User: What is the target, and where does the binder sit?

Reply: It is a bacterial DJ-1/PfpI family protein, possibly just one domain. The site spans helices and loops in the latter half of its sequence. All structures and effects here come from scoring predicted interfaces, not from measurement.

User: The binder is an antibody Fv, numbered sequentially along each chain.

Target: MKKTAVLIYESYCNFEISVALEGLALKNKEIVVFAKRKDLFKSEEGLTVSPDKSIDEIIIDEYDSLLLPGATDIRSAIEDKDILNFIKNLKIK

Starting design: VH: QVQLVESGGGVVQPGRSLRLSCAASGFTFSEYFMHWVRQAPGKGLEWVAIILAGIDVSYYADSVKGRFTISRDNSKNTLHLQMNSLRAEDTAIYYCARDDFDLDTLPQNGDMDVWGQGTTVTVSS VL: QSVLTQPPSVSEAPRQRVTISCSGSSSNIRRYNVNWYQQFPGKAPKLLIYYNDDRPSGVSDRFSGSKSGTSASLAISGLQSEDEAYYYCAAIDSSTAADVFGGGTKLTVL

Folding the sequences together gives this model.
Amino acid sequence: MKKTAVLIYESYCNFEISVALEGLALKNKEIVVFAKRKDLFKSEEGLTVSPDKSIDEIIIDEYDSLLLPGATDIRSAIEDKDILNFIKNLKIK
Amino acid sequence: QVQLVESGGGVVQPGRSLRLSCAASGFTFSEYFMHWVRQAPGKGLEWVAIILAGIDVSYYADSVKGRFTISRDNSKNTLHLQMNSLRAEDTAIYYCARDDFDLDTLPQNGDMDVWGQGTTVTVSS
Amino acid sequence: QSVLTQPPSVSEAPRQRVTISCSGSSSNIRRYNVNWYQQFPGKAPKLLIYYNDDRPSGVSDRFSGSKSGTSASLAISGLQSEDEAYYYCAAIDSSTAADVFGGGTKLTVL
Repeated sequence: MKKTAVLIYESYCNFEISVALEGLALKNKEIVVFAKRKDLFKSEEGLTVSPDKSIDEIIIDEYDSLLLPGATDIRSAIEDKDILNFIKNLKIK
Repeated sequence: QVQLVESGGGVVQPGRSLRLSCAASGFTFSEYFMHWVRQAPGKGLEWVAIILAGIDVSYYADSVKGRFTISRDNSKNTLHLQMNSLRAEDTAIYYCARDDFDLDTLPQNGDMDVWGQGTTVTVSS
Repeated sequence: QSVLTQPPSVSEAPRQRVTISCSGSSSNIRRYNVNWYQQFPGKAPKLLIYYNDDRPSGVSDRFSGSKSGTSASLAISGLQSEDEAYYYCAAIDSSTAADVFGGGTKLTVL
């Protein structure tokens, strides 16, 4: 079973992905959390989260899905070309 | 019928400017990312630039940064490439291409699925 | 000289199978998907394969793509004279964050 990539960034909304994360966990789907850099990030709710990998470390064939927080945040995220390339190369389920 | 038609190519001297246009028809132009790709005589394809849809963002190949500007006019369904400070190595057929990546329905299929027939730019002294 | 390396030419007899290789690196093919384009002389390129092995509507199932590690392949079965064209692989390269095309392969049907 291929993995699910989860993209986070500063001030992402954890609530918007929380139900999907629970569903993936119940199905024993492996998730890997990615961010632009391997830094600590604050969620909008104030949680401190560490990504597992930077987006530069992806091996695209290991993944079959992408989980993104918030639809409106995609427009901000694609102002970074590396983020755009990351999103364009993963199928979203 | 989806169609892209480039125009504005010609013969110019090094250091001069040229503006290319690409007329789009048969699809909702404003919803699609658009590319310019060029091909030097007898050579392969080289990506030049992309302009996004719904947001004012463009990206360029390093070989043209600072000299070329990609732009779009959604009211006239046209894509443009302003080429300044032209060099001999800019000599090529220039194609416009539609990107099948849909920002609002992410993602269905992403890549250059429709191409124009190209317009020729020759930079020589 | 492209960061994606293709043989300059390949040839094979009608009705046979040919493969066209595309060799890249960890900065492109290992990390990102590979697309293939077909270009007849004097014509614009046409998208043939995307996401490594998917075919657009209207592309024959005689065309197939595959990818392993830092290399990709385009296979064409049941070769026809109409398949004579140039074939280009393409991928994103992380060092430039830009699309990169291979040098192209001329296919000749003998």

The first step is light Tyr51 to Trp. The tyrosine hydrogen-bonds to target Lys88's backbone and packs against Lys91. How is binding affected?

Reply: Positively, in the prediction, so this becomes the working design. Tryptophan gives up the hydrogen bond but still lies against Lys91, whose long carbon chain probably suits the broader ring.

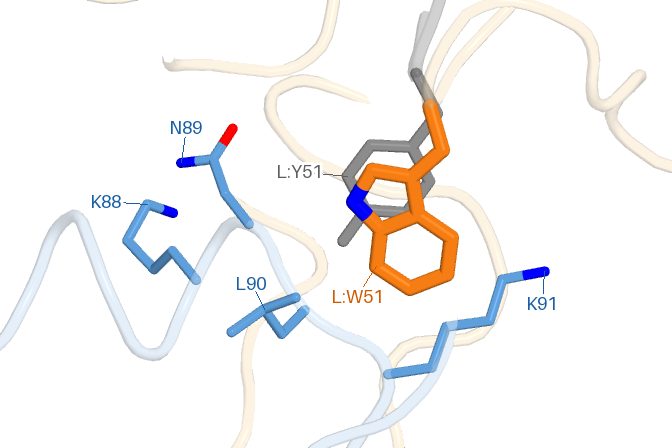
Light Tyr51 to Trp, with the old side chain gray, the new one orange and target residues Lys88 to Lys91 blue. In every panel, a dashed line is a polar contact in that particular model; a bond that most other predictions lack is treated as absent in the text.

User: Next are heavy Ile55 to Val, Asp99 to Glu and Gln108 to Tyr. Ile55 touches target Glu79, Asp99 forms a salt bridge with Lys88, and Gln108 has no steady partner. True or false: these weaken binding.

Reply: False. Predicted binding becomes much stronger, and all three are kept. Val55 meets Arg75, Glu99 adds packing to the salt bridge, and Tyr108 reaches Ile92. Longer reach and extra nonpolar contact may help, though no edit can be credited alone.

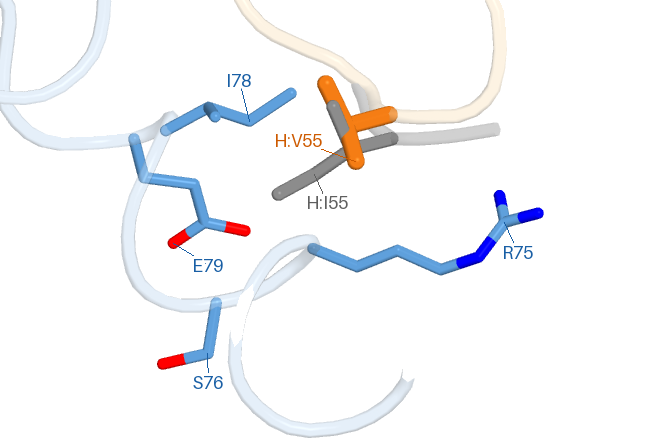
Heavy Ile55 to Val, beside target Arg75, Ile78 and Glu79.

User: Gain, loss or no change from heavy Gly54 to Tyr with light Tyr32 to His and Ser94 to Glu? Gly54 grazes target Arg75, Tyr32 rests on Asn85 and Asn89, and Ser94's backbone hydrogen-bonds to Lys81.

Reply: A large predicted loss, so they are dropped. No reliable pose emerges, leaving no contacts to explain it.

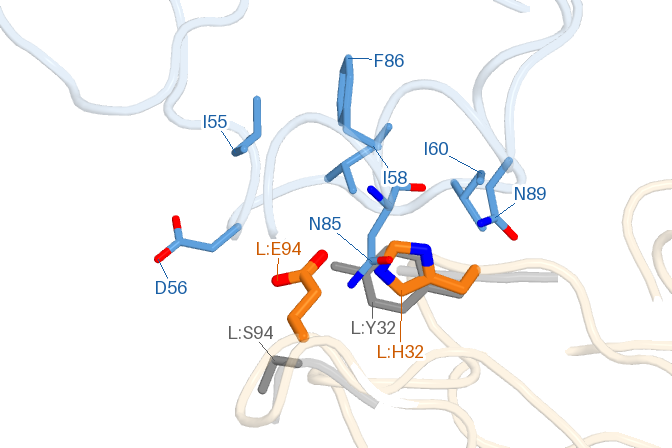
Light Tyr32 to His and Ser94 to Glu, overlaid on the earlier pose near target Asp56, Asn85 and Asn89.

User: Heavy Leu52 packs against target Ile78 and Leu84, heavy Val55 touches Arg75, and light Asn52 brushes Asp61. What happens to affinity with Leu52 to Asp, Val55 to Ala and Asn52 to Thr?

Reply: Predicted affinity falls sharply, and the working design stands. Asp52 keeps only Ile78, while Ala55 and Thr52 touch nothing steadily. Putting a charge against a hydrophobic patch is a likely cost.

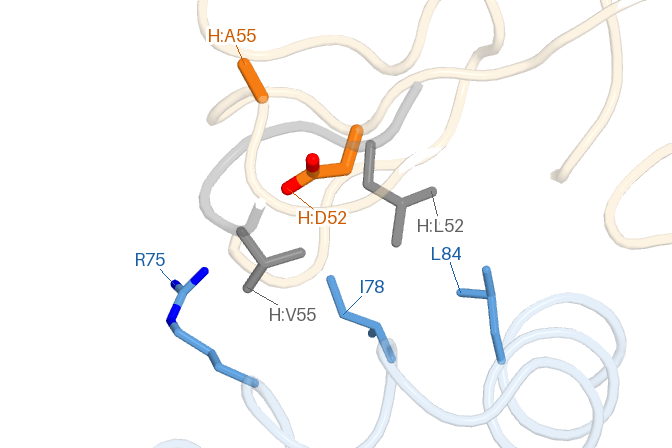
Heavy Leu52 to Asp and Val55 to Ala, near target Arg75, Ile78 and Leu84.

User: How is binding affected by heavy Tyr59 to Thr, Phe101 to Glu and Gly110 to Glu? Tyr59 hydrogen-bonds to the target backbone at Glu79 and Lys81 and leans on Lys81. Phe101 packs against Lys88, which Gly110 just skims.

Reply: Very negatively, as modelled, so none stays. The placement is too uncertain to read, but losing two aromatic contacts may outweigh any attraction between the glutamates and Lys88.

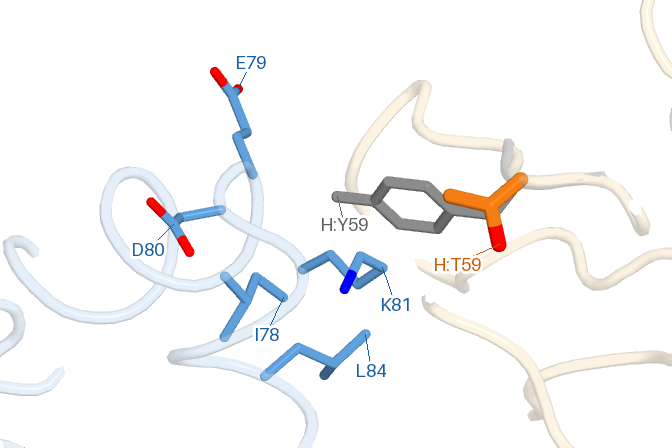
Heavy Tyr59 to Thr, overlaid on the earlier pose beside target Glu79 and Lys81.

User: Heavy Ser58 has no steady target contact. True or false: Ser58 to Thr weakens binding.

Reply: False; predicted binding barely shifts, and serine stays. Threonine finds no partner either, so its extra methyl probably has nothing to act on.

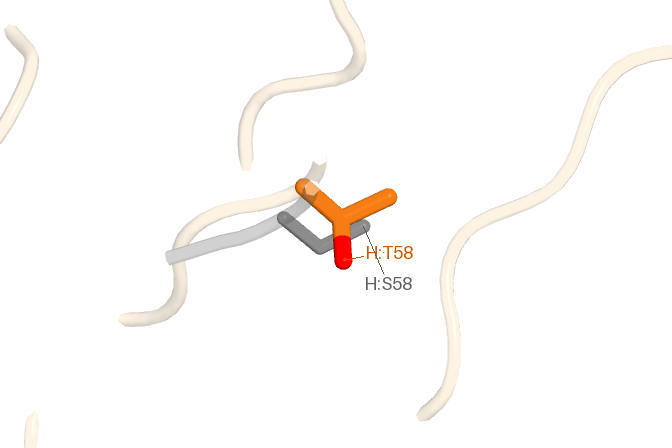
Heavy Ser58 to Thr, with no target residue close enough to draw.

User: Gain, loss or no change from heavy Ile50 to Val? The isoleucine only grazes target Lys88.

Reply: Essentially no predicted change, so isoleucine remains. The shorter valine loses that touch, which apparently contributes little.

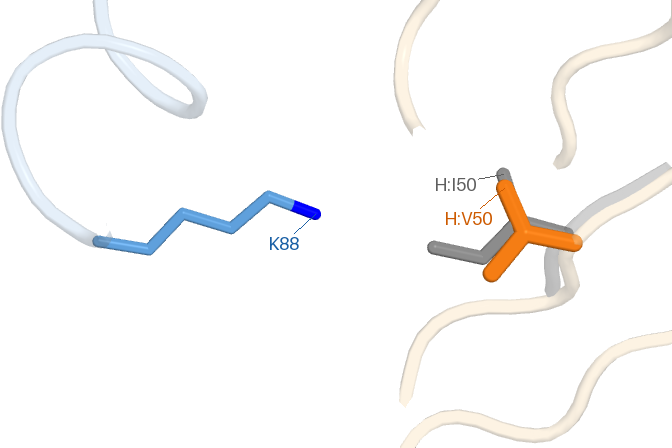
Heavy Ile50 to Val, near target Lys88.

User: Now light Arg30 to Gly, Trp51 to Tyr and Ile92 to Leu. Arg30 packs on target Ile59 and shares a backbone hydrogen bond with Ile60. Trp51 now covers Asn89 to Lys91, and light Ile92 meets Asn85. What happens to affinity?

Reply: Predicted affinity drops steeply, with no dependable pose, and the edits are discarded. Undoing the tryptophan probably contributes, and glycine may loosen the loop that pairs with Ile60.

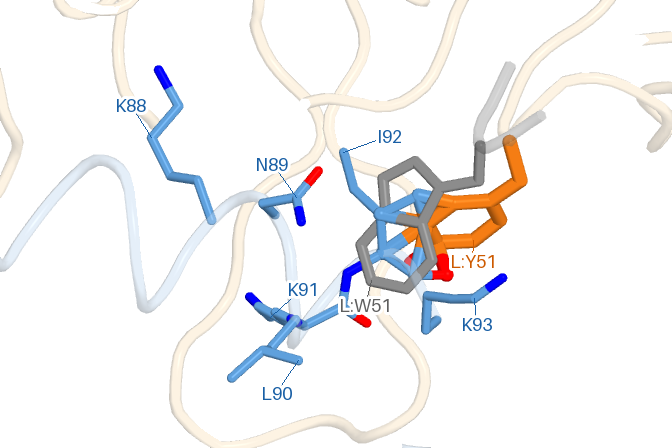
Light Trp51 to Tyr, beside target Lys88 to Lys93.

User: How is binding affected by light Arg31 to Tyr alone? The arginine hydrogen-bonds to target Asp56's backbone and packs against Asp56 and Ile58.

Reply: Very negatively, the prediction says, so arginine stays. Tyr31 instead touches Ile60 and bonds to Asn89 through its backbone. Other contacts rearrange, with heavy Phe101 leaving Lys88 and light Arg30 leaving Ile59. Arginine's reach and positive charge near acidic Asp56 seem to hold the pose in place.

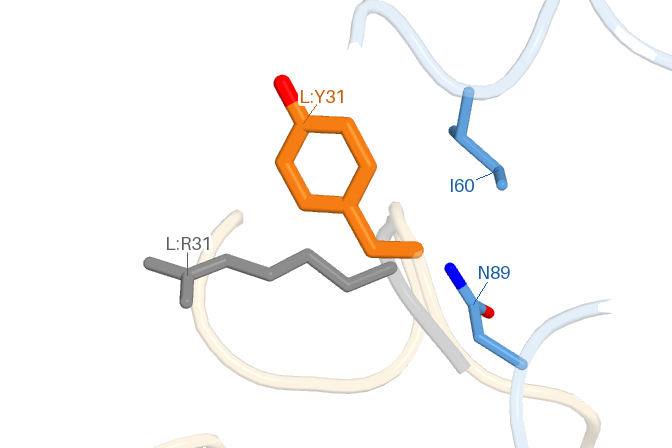
Light Arg31 to Tyr near target Ile60 and Asn89, with the old binder overlaid on the new pose.

User: Heavy Phe33 touches target Leu84, heavy Leu52 touches Ile78 and Leu84, and light Arg31 holds Asp56 and Ile58. True or false: Phe33 to Trp, Leu52 to Tyr and Arg31 to Leu weaken binding.

Reply: True, it is predicted to be far weaker, and none is kept. No convincing pose forms. Larger rings might crowd Leu84, though losing arginine could be enough.

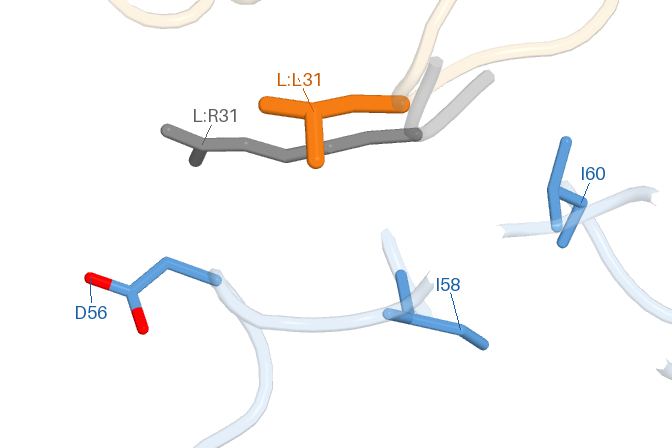
Light Arg31 to Leu, near target Asp56, Ile58 and Ile60.

User: Gain, loss or no change from heavy Val55 to Ala, heavy Tyr59 to Phe and light Ile29 to Leu? Val55 contacts target Arg75, Tyr59 bonds to Glu79 and Lys81, and Ile29 brushes Ile60.

Reply: A clear predicted loss, so the working design holds. Phe59 still packs on Lys81 but, lacking a hydroxyl, loses both hydrogen bonds. Ala55 lets go of Arg75, and Leu29 still just brushes Ile60. The heavy edits look the likelier causes.

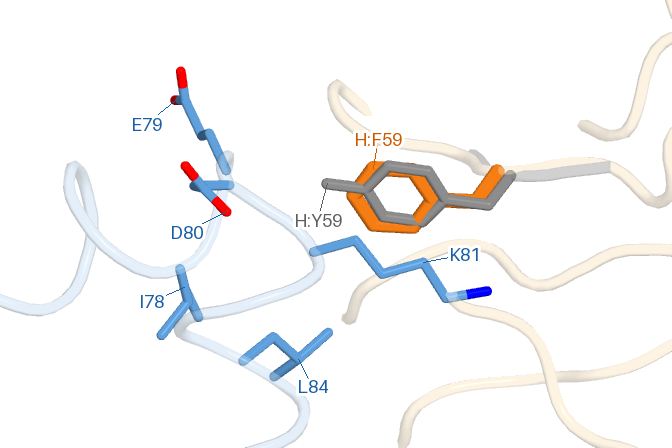
Heavy Tyr59 to Phe, beside target Ile78, Glu79 and Lys81.

User: What happens to affinity with heavy Tyr59 to Lys plus light Arg30 to Leu and Ile92 to Leu? The originals contact target Glu79 and Lys81, Ile59 and Ile60, and Asn85, respectively.

Reply: Predicted affinity plunges, and these are set aside. Without a trustworthy pose the cause is unclear, though lysine loses the ring and might repel Lys81.

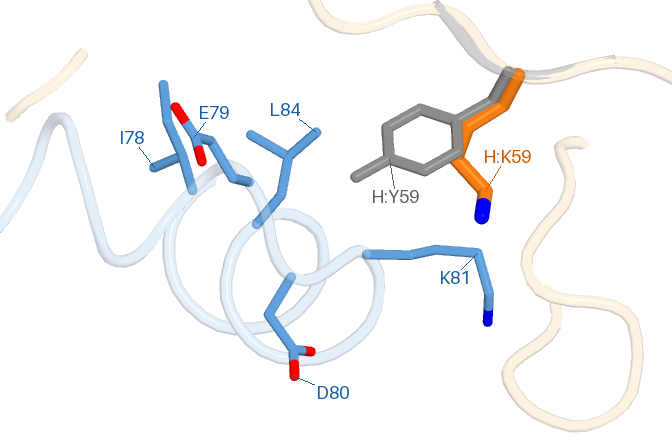
Heavy Tyr59 to Lys, overlaid on the earlier pose near target Glu79 and Lys81.

User: How is binding affected by heavy Gly54 to Trp, heavy Val55 to Ser and light Arg30 to Tyr? Gly54 skims target Arg75, Val55 packs against it, and Arg30 engages Ile59 and Ile60.

Reply: Very negatively, as computed, so nothing carries forward. Trp54 reaches Arg75 and Ile78, but heavy Leu103 loses Ile78, perhaps displaced. Ser55 merely grazes Glu79, and Tyr30 keeps Ile59 without the backbone bond to Ile60.

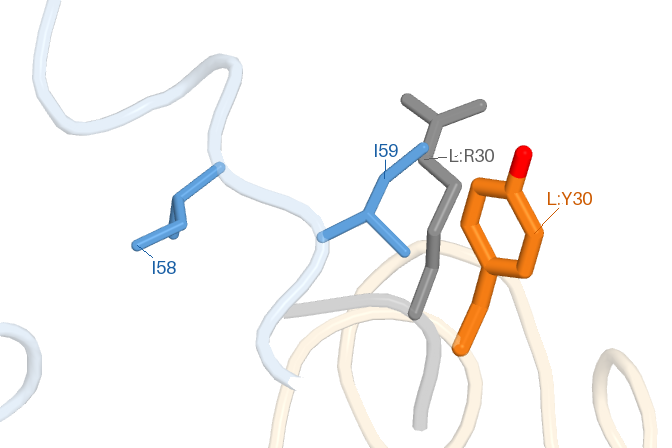
Light Arg30 to Tyr, beside target Ile58 and Ile59.

User: Light Tyr32 rests on target Asn85 and Asn89, Asn33 hydrogen-bonds with Asn89, and Ser94 bonds to Lys81. True or false: Tyr32 to Asn, Asn33 to His and Ser94 to Lys weaken binding.

Reply: True, predicted binding is much weaker, and they are rejected. Asn32 and His33 both hydrogen-bond to Asn89, and Lys94 trades Lys81 for a salt bridge with Asp56. Those polar contacts may not repay losing the ring against Asn85.

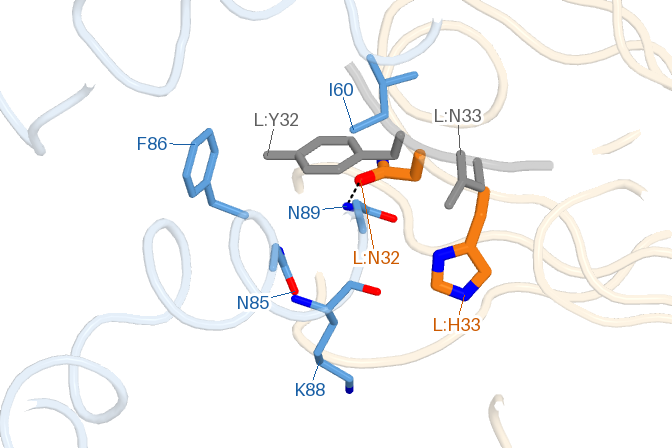
Light Tyr32 to Asn and Asn33 to His, near target Asn85, Lys88 and Asn89.

User: Gain, loss or no change from heavy Gly54 to Val, heavy Pro107 to Thr and light Tyr32 to Phe? Gly54 grazes target Arg75, Pro107 has no steady partner, and Tyr32 covers Asn85 and Asn89.

Reply: A predicted gain, and all three join the working design. Val54 packs against Arg75, Thr107 stays unengaged, and Phe32 keeps both asparagines, suggesting the hydroxyl is dispensable. Valine may add contact without crowding, but its share is not isolated.

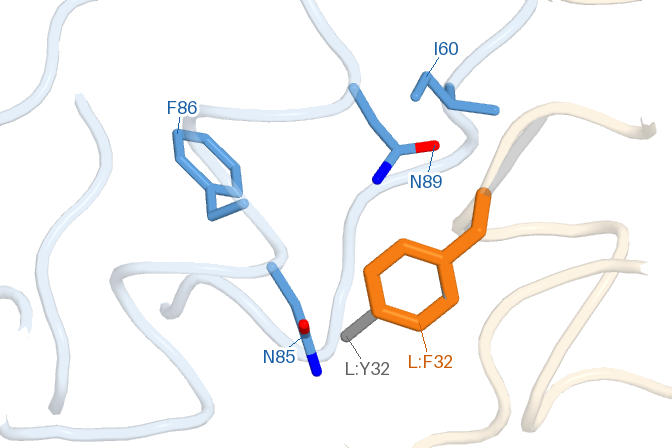
Light Tyr32 to Phe, beside target Ile60, Asn85 and Asn89.

User: Which design is best overall?

Reply: This one, predicted to bind far better than the start, with a confidently modelled interface. It carries heavy Val54, Val55, Glu99, Thr107 and Tyr108, and light Phe32 and Trp51.

Final design: VH: QVQLVESGGGVVQPGRSLRLSCAASGFTFSEYFMHWVRQAPGKGLEWVAIILAVVDVSYYADSVKGRFTISRDNSKNTLHLQMNSLRAEDTAIYYCAREDFDLDTLTYNGDMDVWGQGTTVTVSS VL: QSVLTQPPSVSEAPRQRVTISCSGSSSNIRRFNVNWYQQFPGKAPKLLIYWNDDRPSGVSDRFSGSKSGTSASLAISGLQSEDEAYYYCAAIDSSTAADVFGGGTKLTVL

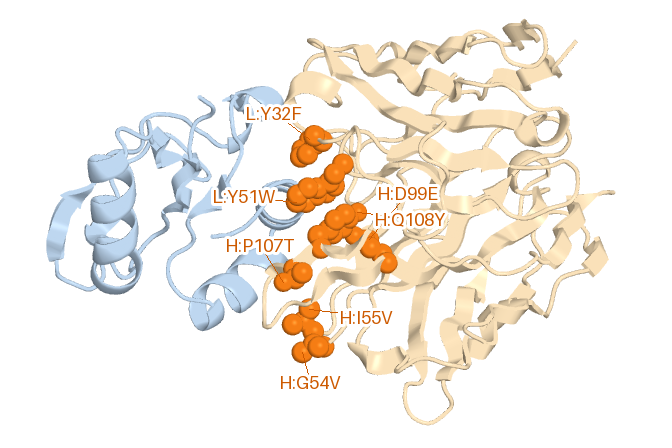
The final complex, with the target pale blue, the binder pale orange and side chains that differ from the start as orange spheres.

User: What does this target want from a binder?

Reply: The best-isolated predictions favor light Trp51 against target Lys91 and light Arg31 beside Asp56. Grouped edits suggest keeping heavy Leu52 on hydrophobic Ile78 and Leu84, heavy Tyr59 with its hydroxyl toward the Glu79 and Lys81 backbone, and light Arg30 along Ile59 and Ile60. They also favor a six-membered aromatic ring at light 32 over Asn85 and Asn89, compact hydrophobic residues at heavy 54 and 55 near Arg75, and heavy Glu99 and Phe101 meeting Lys88's charge and carbon chain.

The predictions disfavor sets that put charge on the hydrophobic patch, bulky rings at heavy 54, or polar residues in place of contacting aromatics. Conservative swaps at heavy 50 and 58 make little predicted difference.